Interface mutations in a minibinder against a RES domain-containing protein

Target, a RES domain-containing protein from Bacteroidota: MAYSIIEQQTLDIDVFFKDRVKYIHVASAGGSLPKVISENDINNNAFSIFVESLPSLFEIEINPNLVDLIDLNPNDVDMYLADFVKMAKKGFYSYDKTQLGSFDNRFFHLVARPKGQNRLSIKNNINLLTIDNNLPDDFKQFNLFKFCKKGL

Starting design, a helical minibinder of 65 residues: MSKERKEKKAELKEPLKKFLEKAKESGKNPIRKKRQLERLHEQFAEYFGDPEEAREFIKAVLRER

Co-folded model of the target and the binder:
Amino acid sequence: MAYSIIEQQTLDIDVFFKDRVKYIHVASAGGSLPKVISENDINNNAFSIFVESLPSLFEIEINPNLVDLIDLNPNDVDMYLADFVKMAKKGFYSYDKTQLGSFDNRFFHLVARPKGQNRLSIKNNINLLTIDNNLPDDFKQFNLFKFCKKGL
Amino acid sequence: MSKERKEKKAELKEPLKKFLEKAKESGKNPIRKKRQLERLHEQFAEYFGDPEEAREFIKAVLRER
């Protein structure tokens, strides 16, 4: 199945996938998702539950440009970061949508990333999406859809 | 209320109830929730062509819980 357009419009969905080098978390923030990601709803839902069991093993780095990228009250920064920091401590490169804008806004930014030489390694039966292109891992916004294959 | 508008509202009830259930799971990021509510309002204002109707619809659906 797939996340419906209405589900994408109404939910802030935590989506998980891999590129060639890293495990990725993206918060959808009520916006459209690339078709290959939205079609993976069953495996994504299952994987989201599994992720909660992962330990916090990684040192992390937080995007220093967040106040320049998004309209965020400085008093809210720690609360905003909490979910993305949690994912990065588990070993995920954790991204959020940069501007809410229209449903079809496609620009995202890295919020938090794991540091060091260690790599997350997951051994389970959940078939996680793997995309062919590596997402940017710098702290600038980018068009997510350019890196994800269109659906079938 | 027109038939088209009633159908639009019926279409949105279940997704909004899912949003409420996800928000109730606690430990939720209040800033992400606030940003999502702002986005819902923008989308429904476009959908209904009336920002106040959209705001009242969202409140009504969330109050049923």

The site combines acidic target residues (Asp12, Asp14, Asp83 and Asp96), exposed backbone around Gly30, and nonpolar side chains such as Ile6, Leu11 and Met79. The binder meets it mainly through helix 2, with additional contacts from helix 1 and the connecting loop. All structures and binding outcomes described here are computed rather than measured.

The mutation p.Phe44Asn replaces a helix 2 residue that has no steady target contact. The binder bearing it is predicted to underperform the starting design, which remains the running best. The mutant cannot be placed reliably on the target. The phenylalanine may support the binder's own fold in a way that a small polar residue cannot.

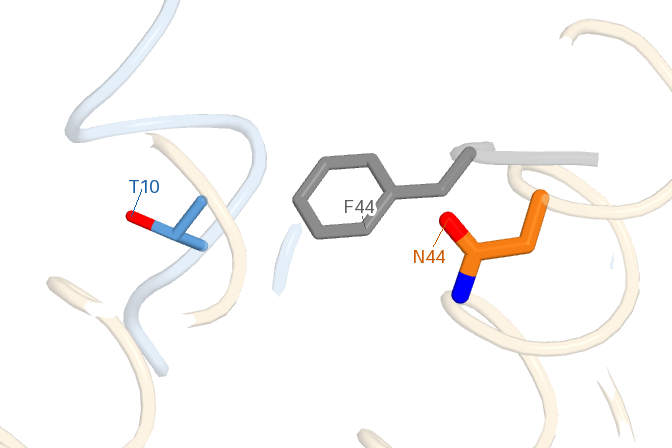
Binder p.Phe44Asn is shown near target Thr10, with the old side chain gray, the new one orange and the target blue. The close-ups each come from a single predicted structure, whose polar contacts are dashed; the text goes by what most predictions agree on, which may be fewer bonds.

In p.Gln43Thr, the original helix 2 glutamine rests against target Gln9 and hydrogen-bonds to the backbone of target Gly30. If the binder takes on this mutation, its predicted engagement is enhanced, and the change is kept. The threonine touches target Gln9 and Thr10. Binder Arg35 gains a salt bridge to target Asp12 and contact with Ala29, while binder Gln36 loses its bond to target Thr10 and binder Arg39 leaves target Leu100. The shorter side chain may let the helix settle more favorably.

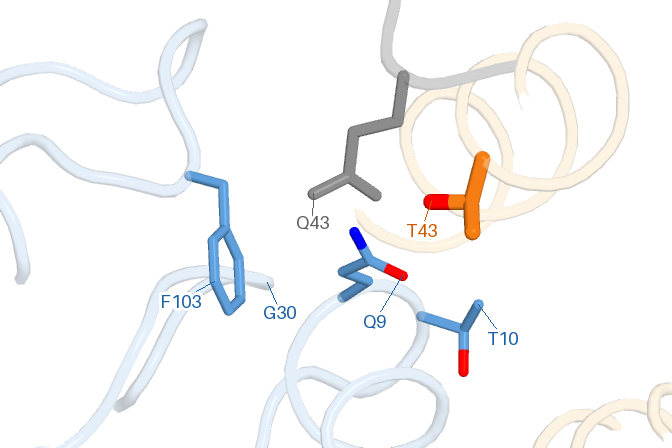
Binder p.Gln43Thr is shown with target Gln9, Thr10, Gly30 and Phe103.

On helix 1, p.Phe19Val replaces a ring that only grazes target Thr10 and Leu11. It leaves the design a much stronger predicted binder and is carried forward. The valine lies against target Ile6 and Glu7, and binder Lys22 takes over from Lys18 in pairing with that glutamate. Binder Lys28 gains contact with target Asp12, and the backbone of binder Asn29 bonds to target Asp83. Removing bulk probably lets helix 1 and the loop fit the surface better.

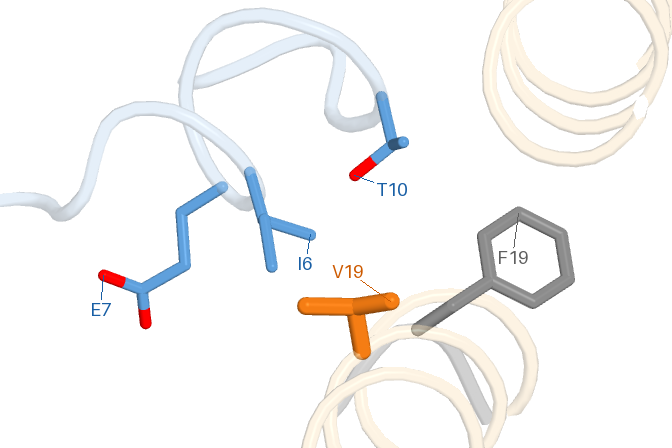
Binder p.Phe19Val is shown with target Ile6, Glu7 and Thr10, the old binder superimposed on the new pose.

The mutation p.Val19Trp exchanges that valine, seated on target Ile6 and Glu7, for a large aromatic residue. The binder bearing it is computed to underperform the running best, so valine stays. The tryptophan instead contacts target Thr10 and Leu11 and hydrogen-bonds to the threonine. Both aromatic residues thus sit by the same patch, suggesting that a compact fit against target Ile6 and Glu7 is worth more than added hydrogen bonds.

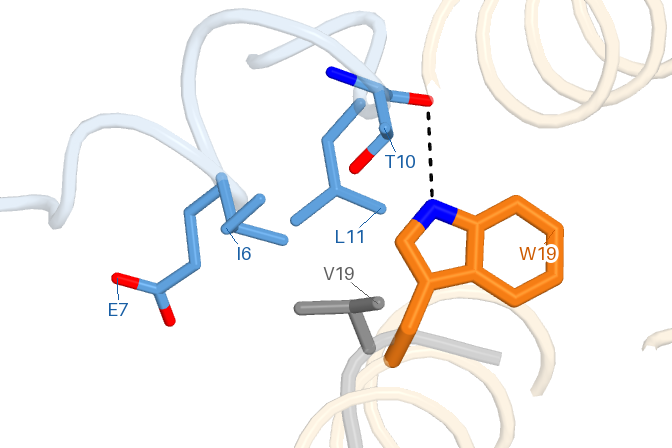
Binder p.Val19Trp is shown with target Ile6, Glu7, Thr10 and Leu11.

The mutant p.Arg32Lys + p.Arg35Glu alters two helix 2 arginines. The first forms salt bridges with target Asp12, Asp14 and Asp83, and the second with target Asp12 and Asp96. If the binder takes on both mutations, its engagement is expected to be severely impaired, and neither is kept. No reliable bound arrangement emerges. Lysine may span the carboxylates poorly and glutamate may be repelled by them, but their contributions cannot be separated.

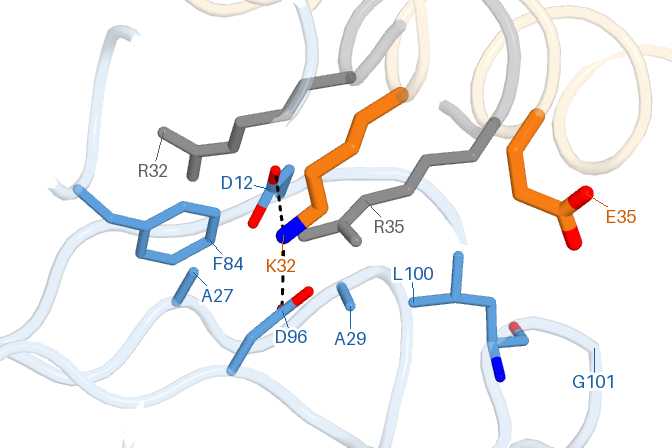
Binder p.Arg32Lys + p.Arg35Glu is shown with target residues including Asp12, Ala29, Phe84 and Asp96.

The single mutation p.Arg32Glu reverses the charge facing target Asp12, Asp14 and Asp83. It leaves the design a far weaker predicted binder and is discarded. The binder's placement is again uncertain, plausibly because an acidic side chain turns attraction to this cluster into repulsion.

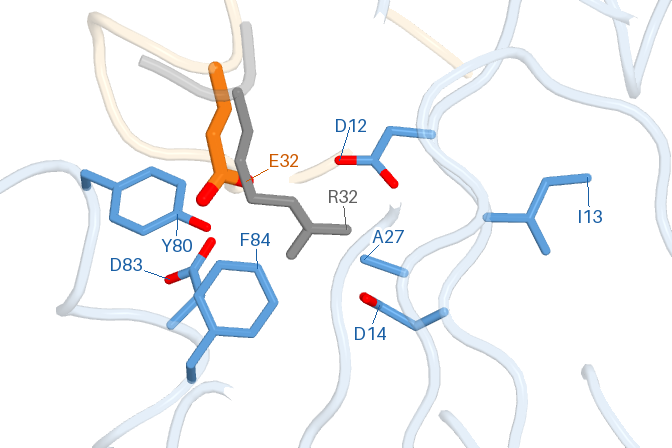
Binder p.Arg32Glu is shown with target residues including Asp12, Asp14, Tyr80 and Asp83.

In p.Pro30Glu + p.Glu46Gln, the proline at the start of helix 2 touches target Met79, while the glutamate farther along has no persistent target contact. The binder bearing both mutations is predicted to outperform the running best, and both are retained. Binder Glu30 still touches target Met79, binder Gln46 stays out of steady contact, and binder Val19 now reaches target Leu11. These small differences do not clearly explain the gain, and neither mutation can be credited alone.

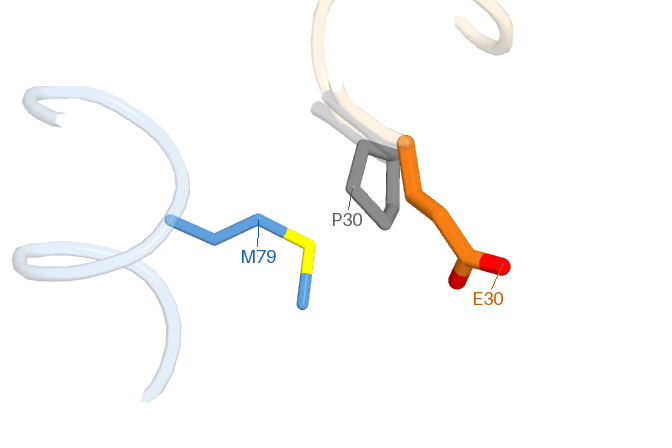
Binder p.Pro30Glu is shown with target Met79.

The mutant p.Arg39Lys + p.Arg55Lys changes a helix 2 arginine that hydrogen-bonds to the backbone of target Gln9 and Gly30, along with a helix 3 arginine that has no steady target partner. If the binder takes on this pair, its modelled engagement is roughly preserved, and the running best is unchanged. Binder Lys39 keeps the bond to target Gly30 and touches Thr10, but no longer bonds to Gln9.

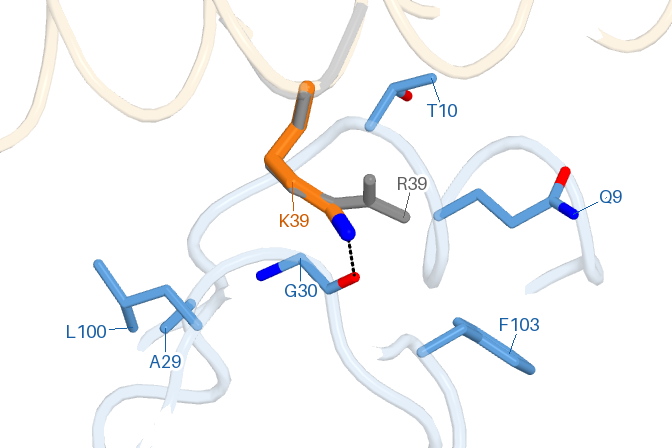
Binder p.Arg39Lys from the double mutant is shown with target residues including Gln9, Thr10 and Gly30.

On its own, p.Arg39Lys replaces the same link to target Gln9 and Gly30 while retaining binder Arg55. It leaves the design a weaker predicted binder and is not adopted. The lysine lies against target Thr10 and Gly30 but now bonds to the backbone of Leu100. On helix 1, contact with target Ile6 passes from binder Pro15 to Leu16. Losing both original backbone bonds may matter, although the contacts do not explain why changing binder residue 55 would compensate.

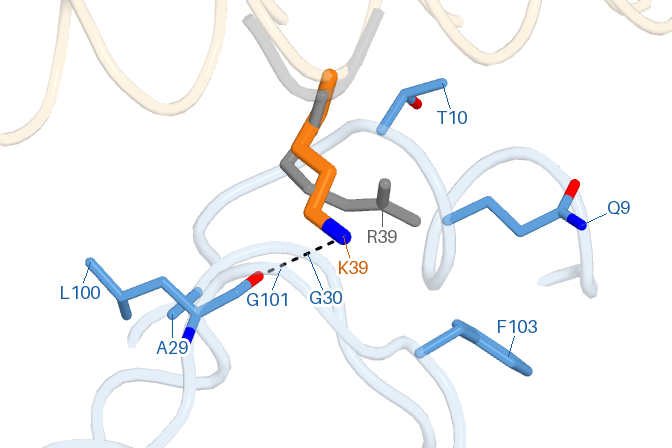
Binder p.Arg39Lys alone is shown with target residues including Gln9, Thr10, Gly30 and Leu100.

The mutation p.Pro15Leu replaces the helix 1 proline resting on target Ile6. The binder bearing it is predicted to underperform the running best, so proline stays. Leucine touches the same residue, leaving the loss unexplained by contacts. Proline's compactness or its effect on helix shape may be useful here.

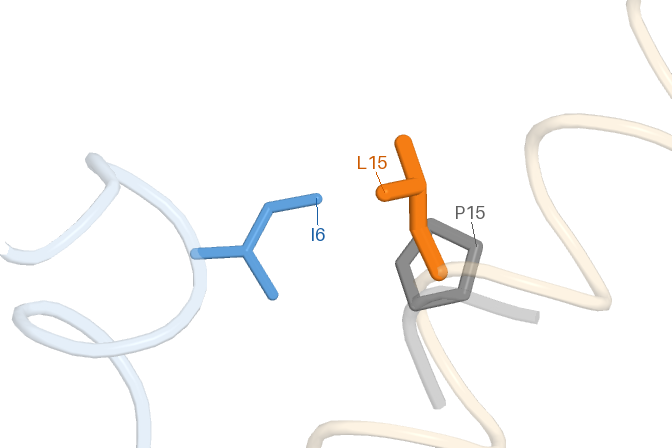
Binder p.Pro15Leu is shown with target Ile6.

In p.Arg39Lys + p.Leu40Phe, the arginine bonded to target Gln9 and Gly30 changes together with its neighbor, which lies against target Thr10. If the binder takes on both, its engagement is expected to be impaired, and the pair is dropped. The lysine again bonds to the backbone of target Leu100, the phenylalanine covers target Thr10 and Leu11, and binder Gln36 loses its packing against target Asp12. Because the lysine alone is also unfavorable, the effect of the ring is unresolved.

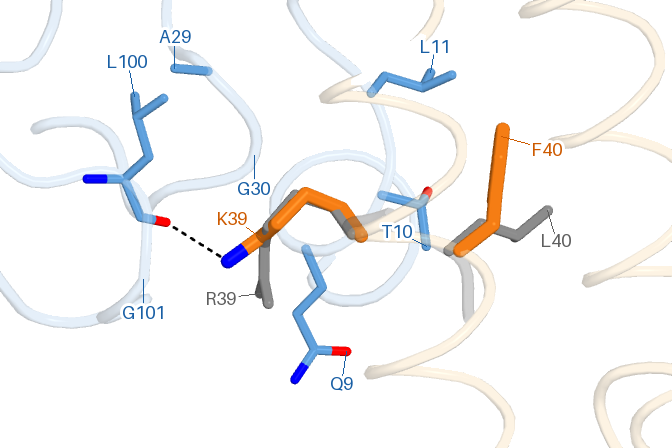
Binder p.Arg39Lys + p.Leu40Phe is shown with target residues including Thr10, Leu11, Gly30 and Leu100.

The mutation p.Pro15Phe puts an aromatic ring in place of the proline beside target Ile6. It leaves the design a much weaker predicted binder and is rejected. The ring still touches target Ile6, but binder Val19 loses target Glu7, binder Lys28 loses its salt bridge to target Asp14, and binder Arg39 no longer nestles against target Gly30. Together with the leucine result, this suggests that increasing bulk here disturbs how the binder sits.

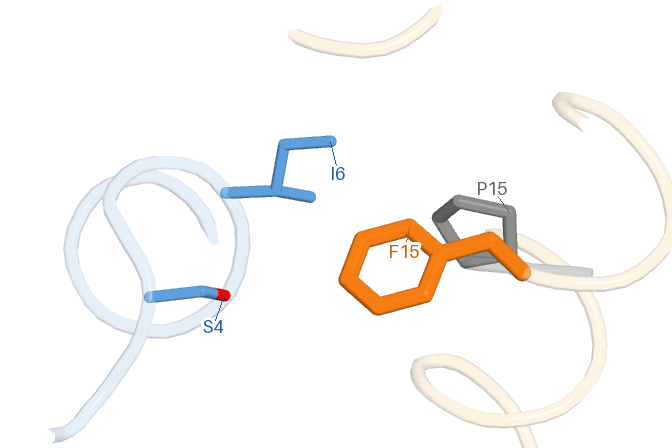
Binder p.Pro15Phe is shown with target Ser4 and Ile6.

With p.Arg39Tyr, an aromatic residue replaces the arginine that bridges the backbone of target Gln9 and Gly30. The binder bearing it is computed to fall far below the running best, which stands. Tyrosine contacts target Thr10, Ala29 and Gly30 and bonds to the Ala29 backbone. Binder Arg35 loses contact with that alanine, binder Pro15 leaves target Ile6, and the bridge from binder Lys28 to target Asp14 breaks. The rigid ring may fit only by displacing other parts of the interface.

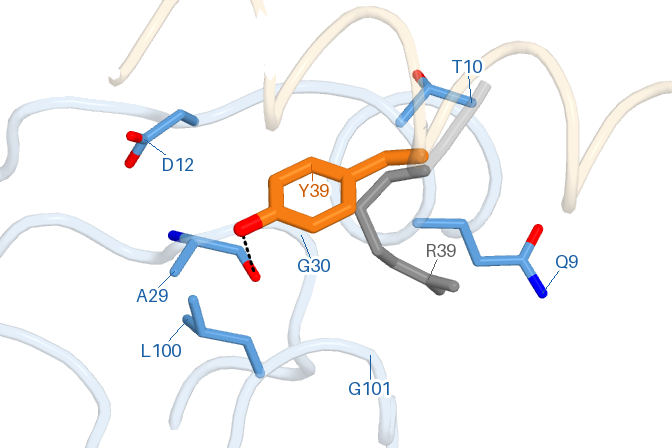
Binder p.Arg39Tyr is shown with target residues including Gln9, Thr10, Ala29 and Gly30.

In the binder's loop, p.Lys28Gln replaces a residue that bonds to the backbone of target Asp12 and forms a salt bridge with target Asp14. If the binder takes on this mutation, its predicted engagement is about the same, and the running best keeps lysine. Glutamine retains the backbone bond without the salt bridge, suggesting that this particular charge is dispensable.

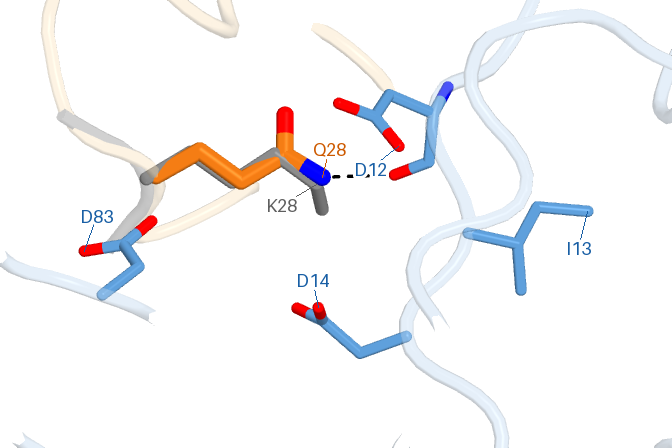
Binder p.Lys28Gln is shown with target Asp12, Ile13, Asp14 and Asp83.

The mutation p.Arg39Leu substitutes a nonpolar side chain for the arginine bonded to target Gln9 and Gly30. It leaves the design a weaker binder in the prediction and is set aside. Leucine touches target Thr10 and Gly30 but makes no hydrogen bond, so packing alone appears insufficient against this exposed backbone.

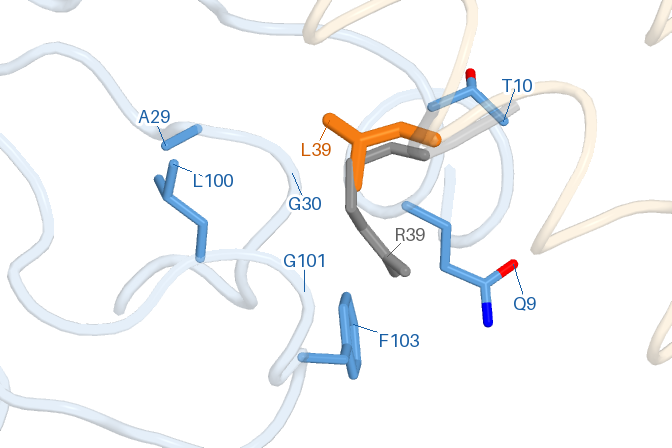
Binder p.Arg39Leu is shown with target residues including Gln9, Thr10 and Gly30.

The mutant p.Lys8Ala + p.Phe44Met changes residues in helices 1 and 2, neither in steady contact with the target. The binder bearing the pair is predicted to underperform the running best by a wide margin and is discarded. Methionine reaches target Ile6, but binder Tyr47 loses that contact. Binder Thr43 also loses its bond to the target Gln9 backbone, and binder Arg39 its packing against target Gly30. This again fits a structural role for the phenylalanine, although the alanine may contribute.

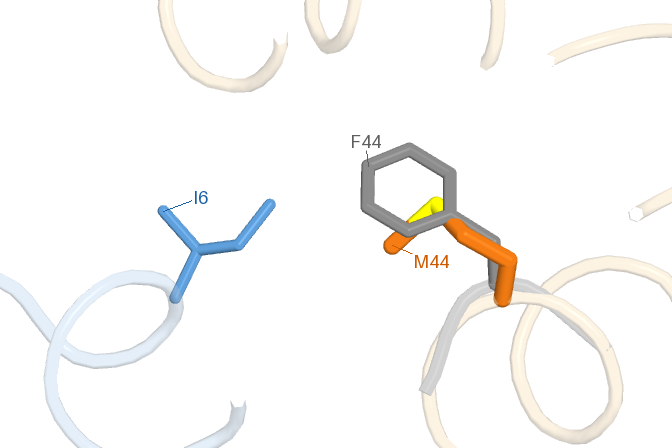
Binder p.Phe44Met is shown with target Ile6.

The mutation p.Gly27Glu adds a side chain at a loop position with no lasting target contact. If the binder takes it on, its engagement is expected to be greatly impaired, so glycine stays. The glutamate finds no steady partner, while packing is lost between binder Val19 and target Leu11 and between binder Arg39 and target Gly30. The turn may need glycine's backbone freedom, or the added charge may be unfavorable near the acidic site.

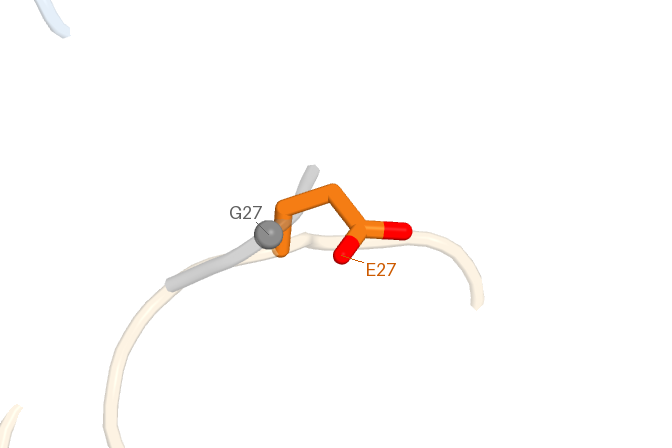
Binder p.Gly27Glu is shown with no target residue close enough to be drawn.

The best design overall carries p.Phe19Val + p.Pro30Glu + p.Gln43Thr + p.Glu46Gln. It is predicted to be far better than the starting design, and its interface is modelled with confidence.

Final sequence: MSKERKEKKAELKEPLKKVLEKAKESGKNEIRKKRQLERLHETFAQYFGDPEEAREFIKAVLRER

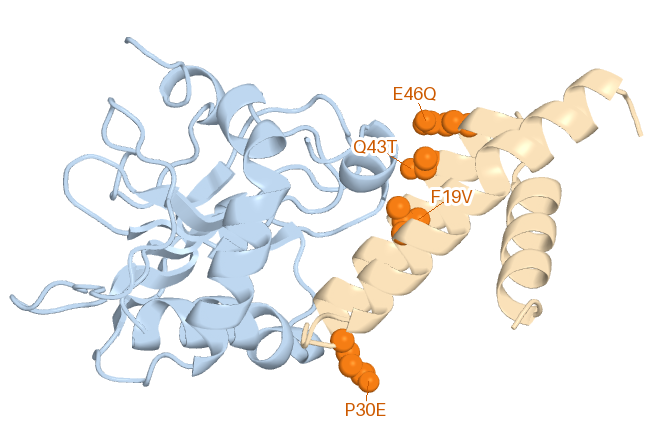
The final complex is shown with the target pale blue, the binder pale orange and the side chains that differ from the start as orange spheres.

Against this target, the predictions favor a helix that presents arginines at binder positions 32 and 35 to target Asp12, Asp14, Asp83 and Asp96, and another at position 39 to the backbone of target Gln9 and Gly30. They favor compact residues alongside: binder Val19 against target Ile6, Glu7 and Leu11, binder Thr43 against target Gln9 and Thr10, and binder Pro15 against target Ile6. Binder Ile31 and Leu40 add nonpolar contacts, though neither is tested alone. Binder position 28 accepts lysine or glutamine, and binder Glu30 and Gln46 are supported only as a pair.

In the binder, the predictions disfavor acidic residues facing the target's aspartate cluster, larger side chains at position 15, aromatic rings at 19, and tyrosine or leucine at 39, where lysine at best breaks even. They also favor keeping binder Gly27 and Phe44, which appear to support the interface without steadily touching the target.